# Design review: a minibinder for a *Novosphingobium* transcriptional regulator

The target is a transcriptional regulator from *Novosphingobium*, or possibly one domain of it.

Target sequence: MPDPGLKIAQELMADADARHVIAELSCWYDDKIPYAREVARDIGMPVEQLRGILQRLIAGGYATYGPLFREDDGMPIGSSYWLTETGEQLRLVMPGFAQAVLSR

Starting binder: HRRGARSAREEELRRLRRILRRARRRIAQVERAIRYLRASGGPEDEDILREALAQRAELRRRERKFERAIERVLQ

Backbone model:
Amino acid sequence: MPDPGLKIAQELMADADARHVIAELSCWYDDKIPYAREVARDIGMPVEQLRGILQRLIAGGYATYGPLFREDDGMPIGSSYWLTETGEQLRLVMPGFAQAVLSR
Amino acid sequence: HRRGARSAREEELRRLRRILRRARRRIAQVERAIRYLRASGGPEDEDILREALAQRAELRRRERKFERAIERVLQ
């Protein structure tokens, strides 16, 4: 029986908009992550489409949703999405992806 | 190619060190959040504290992984 996570990865890789989200989303180690409400604007995607893609990424273990904390004192200031380590590994193997990310 | 392999090794070390430095900064941010939540948070902040503790554990696990990866490249 095929691994459900592999099926999700195959579906994501076939979807150009999902690849765009994977390419542009913050990584687990980033210390400057935009608020969840700003992600759609920053990526340039309608909110409903982005939500569907993020739900699939989270279901596959490629992204997570979590709290953000103010740098100076640690006060909770909001929430956002970022790639997990598994999501970063998926991003690194996408054709042409590393070139686009390193360029900016 | 010998020169190409040395350059690739140097690039990998720079990438790993950059990730590790950024992860350590994020660990410091999360540690400040934990201190904040313990000092000023009430019962309603217990879920956020639990999430911050989980983030710290994950980040520290990744930190150790990247430290070992750097050691392997330097061998």
């Amino acid at each position: 029986m095929p691994d459900p996570g592999l099926k999700i990865a195959q579906e994501l890789m076939a979807d150009a908009d999902a690849r765009h989200v994977i390419a542009e989303l913050s990584c687990w180690y980033d210390d400057k992550i935009p608020y969840a409400r700003e992600v759609a604007r920053d990526i340039g995607m309608p909110v409903e489409q982005l939500r569907g893609i993020l739900q699939r990424l989270i279901a596959g273990g490629y992204a997570t949703y979590g709290p953000l904390f103010r740098e100076d004192d640690g006060m909770p200031i909001g929430s956002s999405y970022w790639l997990t380590e598994t999501g970063e590994q998926l991003r690194l193997v996408m054709p042409g992806f590393a070139q686009a990310v390193l360029s900016r | 190619h010998r020169r190409g392999a040395r350059s690739a090794r140097e690039e990998e070390l720079r990438r790993l060190r950059r990730i590790l430095r950024r992860a350590r900064r994020r660990i410091a941010q999360v540690e400040r959040a934990i201190r904040y939540l313990r000092a000023s948070g009430g019962p309603e902040d217990e879920d956020i504290l639990r999430e911050a503790l989980a983030q710290r554990a994950e980040l520290r696990r990744r930190e150790r992984k990247f430290e070992r990866a750097i050691e392997r490249v330097l061998q």

Every structure and every outcome below is a computer prediction; nothing here has been measured in an assay.

## Round 1: Arg32 to Ala, Ala33 to Gly, Gln55 to Glu

Three substitutions go in together: Arg32 to Ala and Ala33 to Gly on the binder's first helix, and Gln55 to Glu on its second. Predicted binding is stronger, so all three are carried forward. Arg32 gives up a side-chain hydrogen bond to the backbone of target Glu71, and Ala32 makes only slight contact with target Asp73 and Gly74. Gly33 touches target Phe69 and Gly74 more lightly than Ala33 did, while residue 55 stays packed against target Trp82. Binder Leu37 now also reaches Phe69. Smaller side chains may let the first helix sit better here, but the three effects cannot be separated.

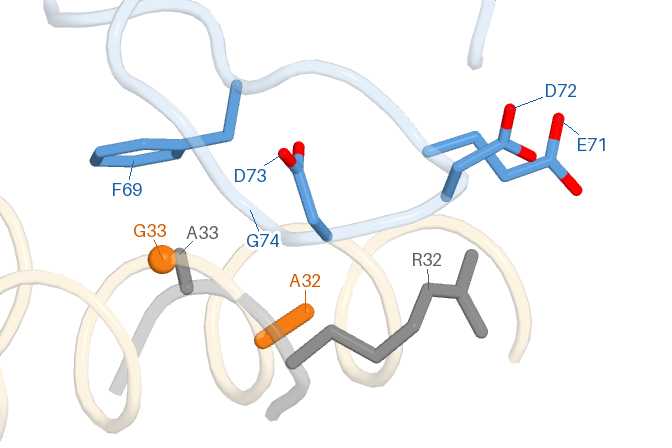
Arg32 to Ala and Ala33 to Gly, with the old side chains in gray, the new ones in orange and target residues including Phe69, Glu71, Asp73 and Gly74 in blue. The close-ups each come from a single predicted structure, whose polar contacts are dashed; the text follows the consensus of the predictions, so the two can differ.

## Round 2: Gly33 to Tyr, Tyr36 to His, Arg61 to Tyr

The next substitutions are Gly33 to Tyr, Tyr36 to His and Arg61 to Tyr. Predicted binding is far weaker, and the working design stays as it was. In that design Gly33 lies lightly against target Phe69 and Gly74, Tyr36 packs on Gly74, Met75 and Pro76, and Arg61 has no lasting contact. With the trio in place, the model no longer settles on a reliable placement of the binder. A bulky Tyr33 may not fit where Gly33 sits so close to the target, though Tyr36 is lost in the same step.

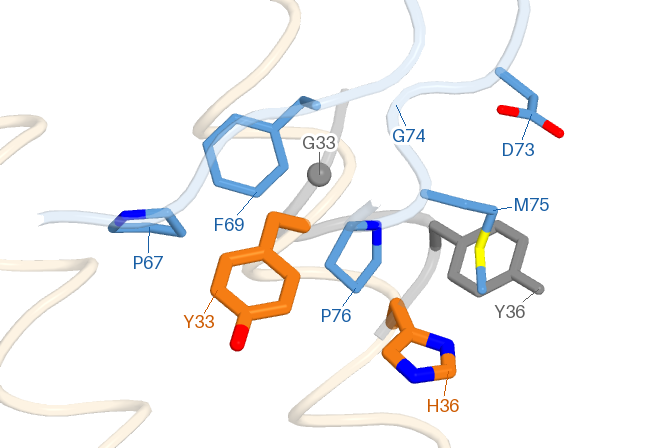
Gly33 to Tyr and Tyr36 to His, near target residues Phe69, Gly74, Met75 and Pro76.

## Round 3: Arg26 to Tyr

Arg26, on the first helix, becomes Tyr, and nothing else changes. The predicted effect is strongly negative, so Arg26 is kept. Its side chain packs on target Trp82 in the working design; with Tyr26 no dependable interface is predicted. Tyr is aromatic but lacks arginine's positive charge and long, flexible chain, and one or both of those may be what this position needs.

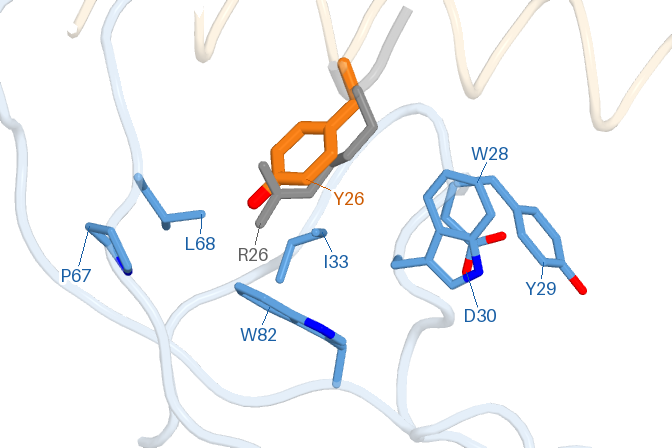
Arg26 to Tyr, near target residues Trp28, Asp30 and Trp82.

## Round 4: Glu46 to Arg, Arg60 to Leu

Two second-helix residues change: Glu46 to Arg and Arg60 to Leu. Predicted binding is unchanged, and neither substitution is adopted. Neither position has a steady target contact before or after, which probably explains the flat result. Elsewhere, binder Arg61 gains a salt bridge with target Glu85, but this brings no predicted gain.

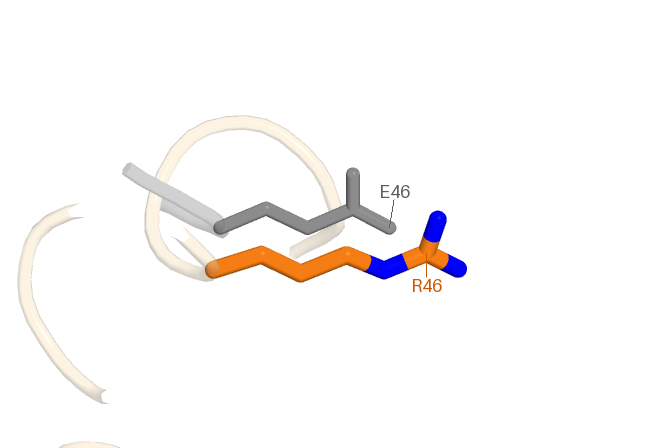
Glu46 to Arg, at a position with no target residue close enough to be drawn.

## Round 5: Gln29 to His, Leu37 to Ile, Arg62 to Phe

This round combines Gln29 to His, Leu37 to Ile and Arg62 to Phe. The combination leaves predicted affinity about where it was, and the working design does not change. His29 loses the side-chain hydrogen bond to the backbone of target Asp31 and rests on Glu71 instead. Ile37 keeps target Phe69 but loses Pro76. Phe62 stays on Trp28 and trades Glu85 for Tyr29, while binder Phe66 loses its packing on Trp28. Gains and losses may roughly cancel, with no way to assign them individually.

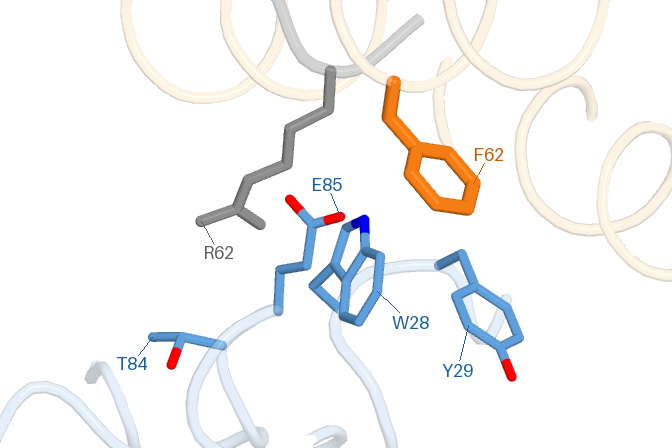
Arg62 to Phe, near target residues Trp28, Tyr29 and Glu85.

## Round 6: Val30 to Met, Ala52 to Ile

Val30 to Met on the first helix is paired with Ala52 to Ile on the second. Together they are expected to reduce affinity severely, and both are dropped. In the working design Val30 only grazes target Phe69, while Ala52 packs against that same ring. The altered binder has no trustworthy predicted pose. Both new side chains are larger, so crowding around Phe69 is a reasonable suspicion, but the pair does not show which one matters.

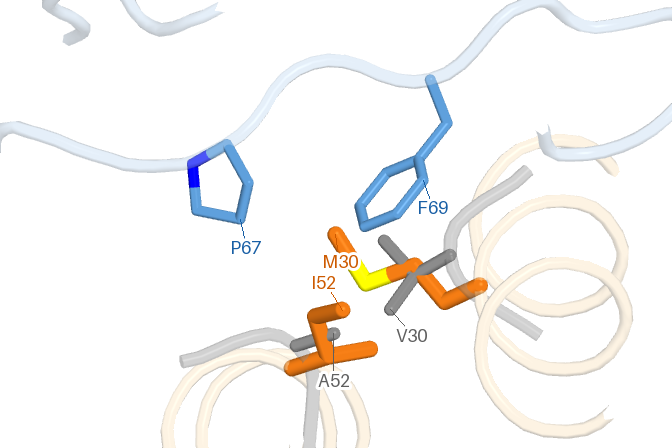
Val30 to Met and Ala52 to Ile, near target residues Pro67 and Phe69.

## Round 7: Arg25 to Lys, Arg26 to Met, Glu55 to Ser

Here Arg25 becomes Lys, Arg26 becomes Met and Glu55 becomes Ser. Predicted binding is much reduced, leaving the working design in place. Beforehand, Arg25 forms a salt bridge with target Asp31, and Arg26 and Glu55 both pack on Trp82. Afterward, the predicted interface is not reliable enough to interpret. Lys25 keeps its positive charge, whereas Met26 removes one, so the loss at position 26 is a plausible contributor; Ser55 is also much shorter than Glu55.

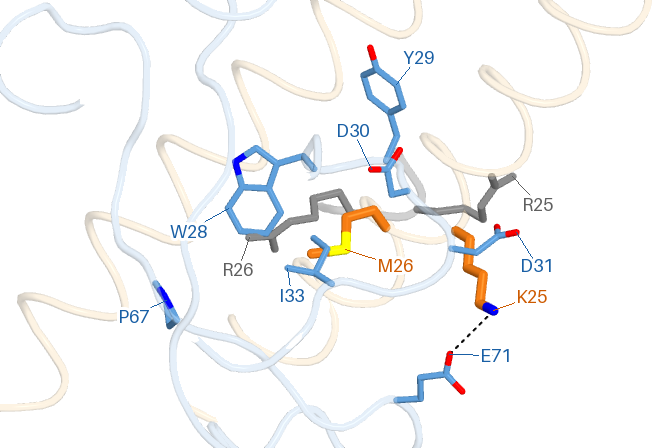
Arg25 to Lys and Arg26 to Met, near target residues Trp28, Asp30, Asp31 and Glu71.

## Round 8: Gln29 to Val, Gly33 to Thr, Leu37 to Phe

Three first-helix positions change: Gln29 to Val, Gly33 to Thr and Leu37 to Phe. The set is predicted to bind far less well, and none of it is kept. Gln29 had bonded through its side chain to the backbone of target Asp31, Gly33 lay close to Phe69 and Gly74, and Leu37 packed on Phe69 and Pro76. No confident arrangement replaces these contacts. Val29 cannot make a side-chain hydrogen bond, and the other two residues add bulk; any of these could contribute.

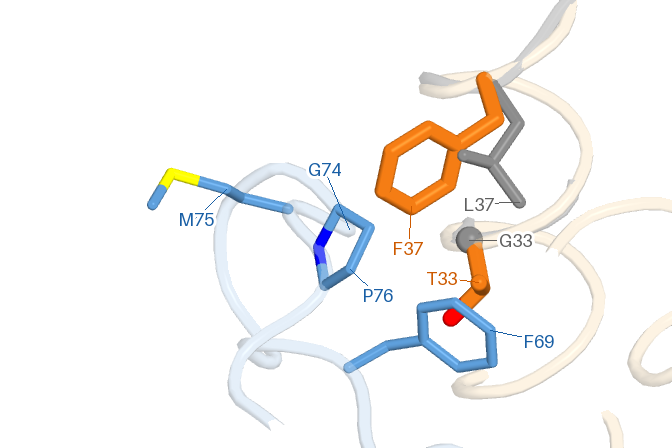
Gly33 to Thr and Leu37 to Phe, laid onto the earlier design's pose near target residues Phe69, Gly74, Met75 and Pro76.

## Round 9: Tyr36 to Asn

Tyr36, near the end of the first helix, becomes Asn as a single substitution. Predicted binding holds level, and Tyr36 remains in the working design. The aromatic ring's packing on target Met75 and Pro76 disappears. Asn36 still touches Gly74, and its side chain hydrogen-bonds to the backbone of Asp73. Binder Arg61 and Arg62 also gain salt bridges with target Glu85 and Glu88. The new polar contacts may offset the lost packing.

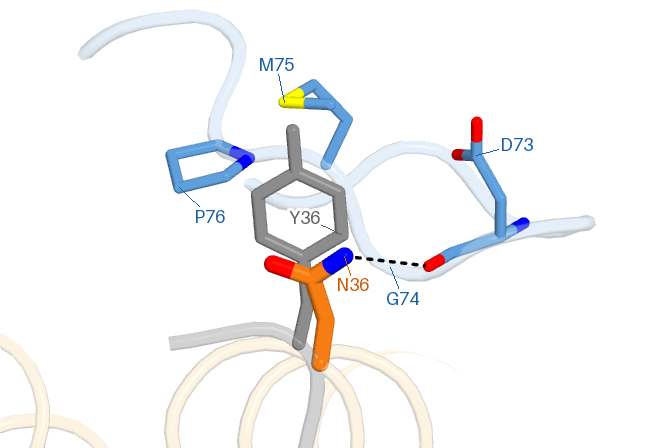
Tyr36 to Asn, near target residues Asp73, Gly74, Met75 and Pro76.

## Round 10: Arg26 to Tyr, Tyr36 to Asp, Lys65 to His

Arg26 to Tyr returns, now alongside Tyr36 to Asp and Lys65 to His. Predicted affinity falls sharply, and the working design is retained. The contacts at risk are Arg26 on target Trp82, Tyr36 on Gly74, Met75 and Pro76, and the Lys65 salt bridge with Glu85. The model finds no convincing replacement for them. Since Arg26 to Tyr is predicted to be very damaging alone, it may account for much of the drop; the other two remain unresolved.

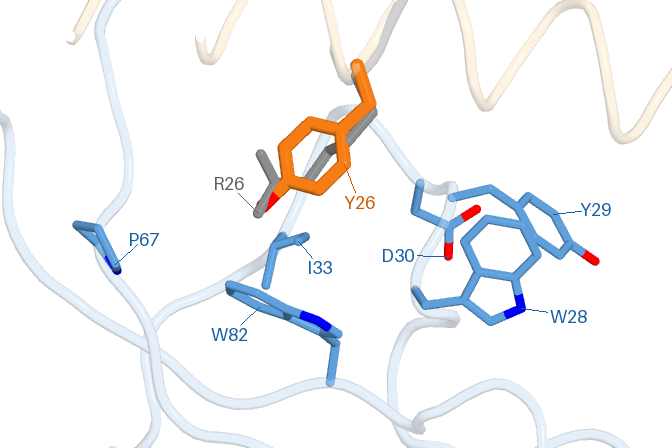
Arg26 to Tyr, laid onto the earlier design's pose near target residues Trp28, Asp30 and Trp82.

## Round 11: Tyr36 to Glu

Position 36 is tested alone again, this time as Tyr36 to Glu. The predicted effect is heavily negative, so Tyr36 stays. Its packing on target Gly74, Met75 and Pro76 gives way to a model without a confident interface. Glu brings a negative charge close to target Asp73, and repulsion is a likely reason; neutral Asn36 does not carry that penalty.

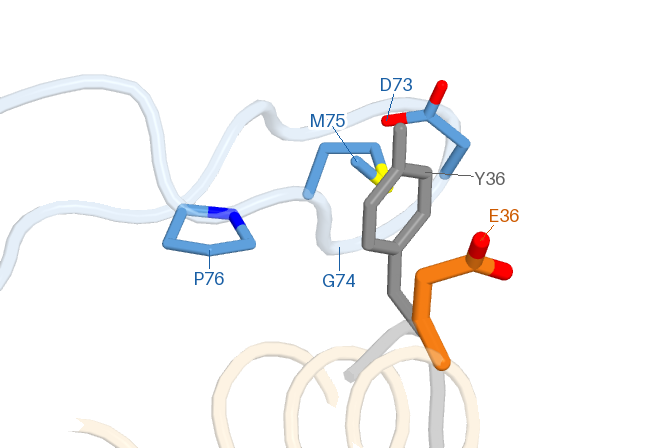
Tyr36 to Glu, near target residues Asp73, Gly74, Met75 and Pro76.

## Round 12: Lys65 to Glu, Phe66 to Tyr

Two neighbors on the second helix change together, Lys65 to Glu and Phe66 to Tyr. Predicted binding is improved, and both enter the working design. Lys65 had a salt bridge with target Glu85; Glu65 has no steady contact. Tyr66 keeps the packing on Trp28 and adds contact with Glu85, including a hydrogen bond. Binder Arg26 also gains a side-chain hydrogen bond to the backbone of Asp30. Tyrosine's added hydroxyl plausibly helps, though the pair is not separated.

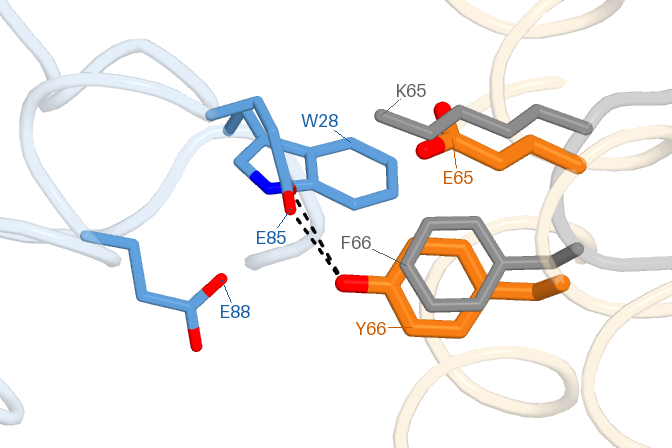
Lys65 to Glu and Phe66 to Tyr, near target residues Trp28, Glu85 and Glu88.

## Round 13: Arg22 to Tyr, Ala52 to His, Leu59 to Glu

This round brings Arg22 to Tyr, Ala52 to His and Leu59 to Glu. They are expected to weaken binding greatly, and the working design is unaltered. Arg22 packs on target Tyr29 and pairs with Asp30, Ala52 packs on Phe69, and Leu59 packs on Trp28. After the changes no firm pose emerges. Tyr22 gives up a positive charge opposite Asp30, and Glu59 puts a charge where a greasy side chain met Trp28; either could hurt.

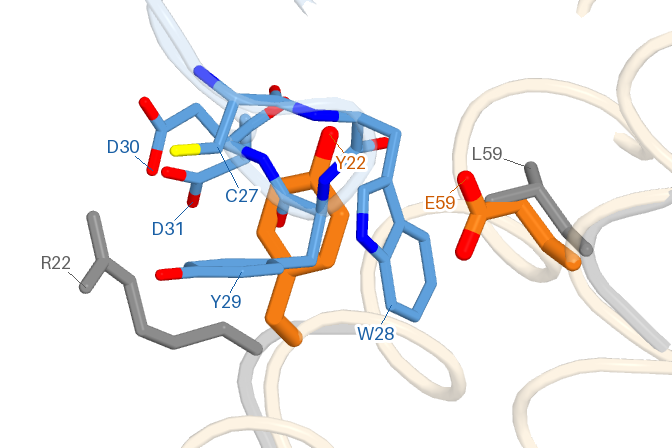
Arg22 to Tyr and Leu59 to Glu, laid onto the earlier design's pose near target residues Trp28, Tyr29 and Asp30.

## Round 14: Leu37 to Met, Glu51 to Asp

Leu37 to Met and Glu51 to Asp are both conservative swaps. Predicted binding is essentially the same, and neither is taken up. Met37 still packs on target Pro76 and also touches Phe69; Asp51 keeps its contact with Pro67. Preserving the hydrophobic character of one residue and the charge of the other probably explains the neutrality.

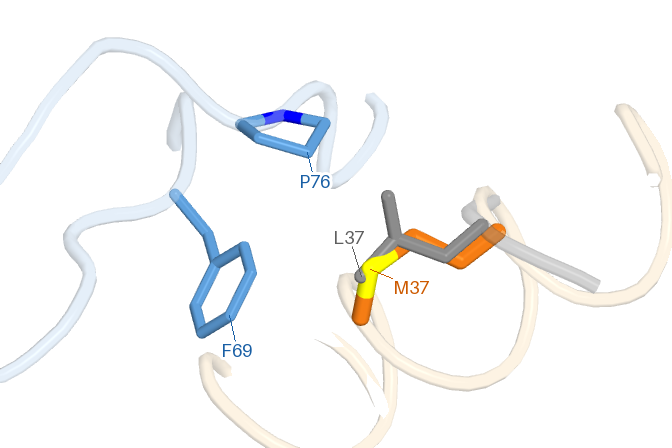
Leu37 to Met, near target residues Phe69 and Pro76.

## Round 15: Arg25 to Asn, Val30 to Ile

Arg25 to Asn is combined with Val30 to Ile. There is no real change in predicted affinity, and the working design stands. Arg25's salt bridge with target Asp31 becomes a hydrogen bond and packing from Asn25, while Ile30 touches Phe69 as lightly as Val30 did. Binder Ala23 loses Trp28, and Arg62 gains a salt bridge with Glu85. Keeping a polar partner for Asp31 may be enough here.

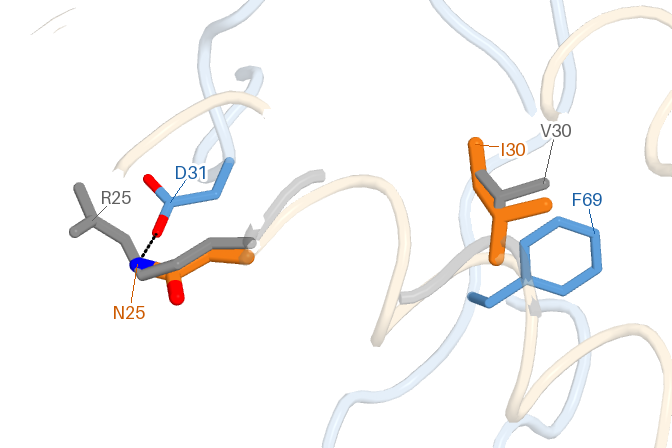
Arg25 to Asn and Val30 to Ile, near target residues Asp31 and Phe69.

## Round 16: Arg22 to Lys, Ala23 to Ile

Arg22 to Lys and Ala23 to Ile alter adjacent first-helix residues. Predicted binding is unmoved, and neither is carried forward. Lys22 still packs on target Tyr29 and pairs with Asp30, as expected from its conserved positive charge, and Ile23 stays on Trp28. Tyr66 loses its hydrogen bond to Glu85, yet Arg62 gains a salt bridge with that residue.

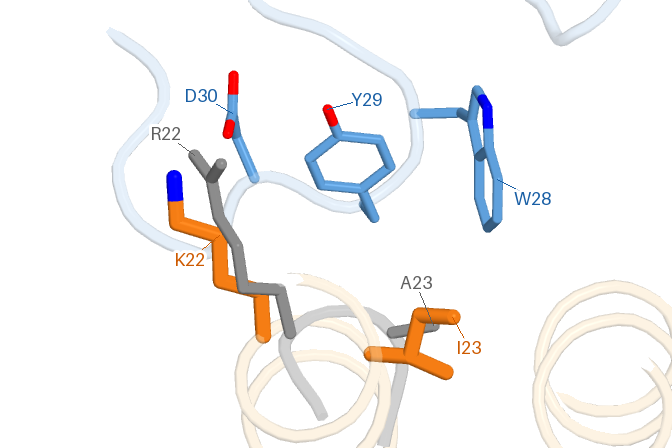
Arg22 to Lys and Ala23 to Ile, near target residues Trp28, Tyr29 and Asp30.

## Round 17: Gly33 to Leu

Gly33 becomes Leu, with no other change. The predicted effect is strongly unfavorable, and Gly33 is retained. The light contact with target Phe69 and Gly74 is replaced by an uncertain placement. Leucine's extra size probably does not fit where the helix runs this close to the target.

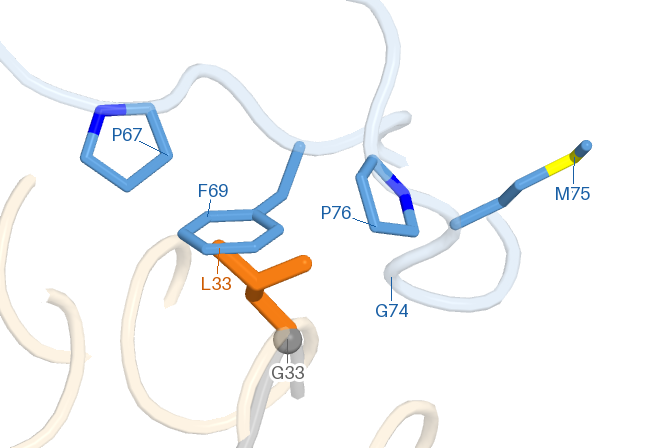
Gly33 to Leu, laid onto the earlier design's pose near target residues Phe69, Gly74, Met75 and Pro76.

## Round 18: Gln29 to Arg

A single substitution turns Gln29 into Arg. It is expected to enhance affinity, and Arg29 joins the working design. Gln29 packed on target Asp31 and hydrogen-bonded to its backbone. Arg29 keeps that hydrogen bond, adds another to the backbone of Phe69, forms a salt bridge with Asp31 and packs on Phe69 and Glu71. A longer, positively charged side chain suits this acidic patch.

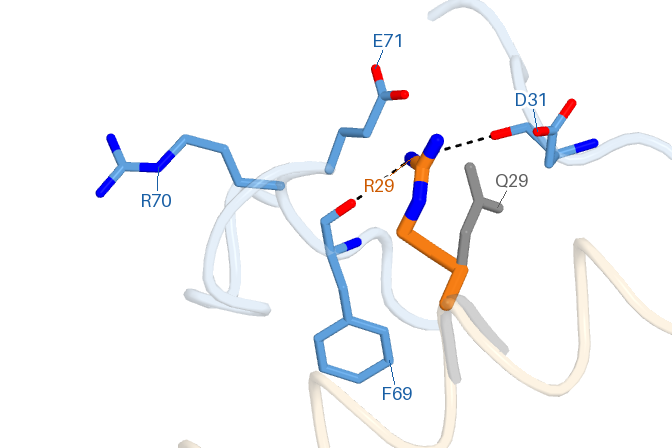
Gln29 to Arg, near target residues Asp31, Phe69, Arg70 and Glu71.

## The best design

The design from round 18 is the overall best, with predicted binding far stronger than the starting binder's. It carries Arg29, Ala32, Gly33, Glu55, Glu65 and Tyr66.

Final binder: HRRGARSAREEELRRLRRILRRARRRIARVEAGIRYLRASGGPEDEDILREALAERAELRRREREYERAIERVLQ

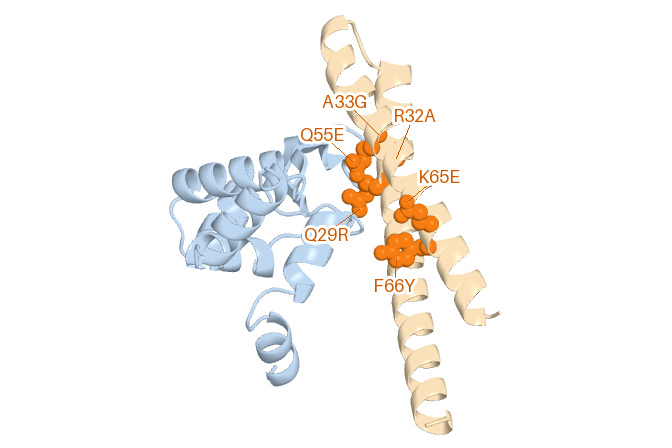
The whole final complex, with the target in pale blue, the binder in pale orange and the side chains that differ from the start as orange spheres.

## What this target wants from a binder

The predictions favor a first helix that meets the target's acidic loop with positive charge. Arg29 has the clearest support, as a single change. Position 22 accepts Arg or Lys opposite Asp30. Arg26 should stay: Tyr alone is predicted to be very damaging. Position 25 is more forgiving, since Asn appears in a neutral pair.

Farther along that helix, keep Gly33. Leu fails alone, and Tyr and Thr appear only in failing combinations. At position 36, Tyr or Asn is predicted to serve, while Glu is best avoided and Asp is suspect beside Asp73. Position 37 favors a flexible hydrophobic residue such as Leu or Met; Phe is doubtful.

On the second helix, Leu59 and Tyr66 cover Trp28, and small Ala52 sits against Phe69. Replacements at 52 and 59 appear only in failing groups, so caution is wiser than certainty. Glu55 and Tyr66 each arrived in a favorable combination, but their separate contributions are unknown. Tyr66's hydrogen bond to Glu85 may not be essential, since its loss in one neutral pair carries no predicted cost. Positions 46 and 60, which lack steady contacts, offer little leverage.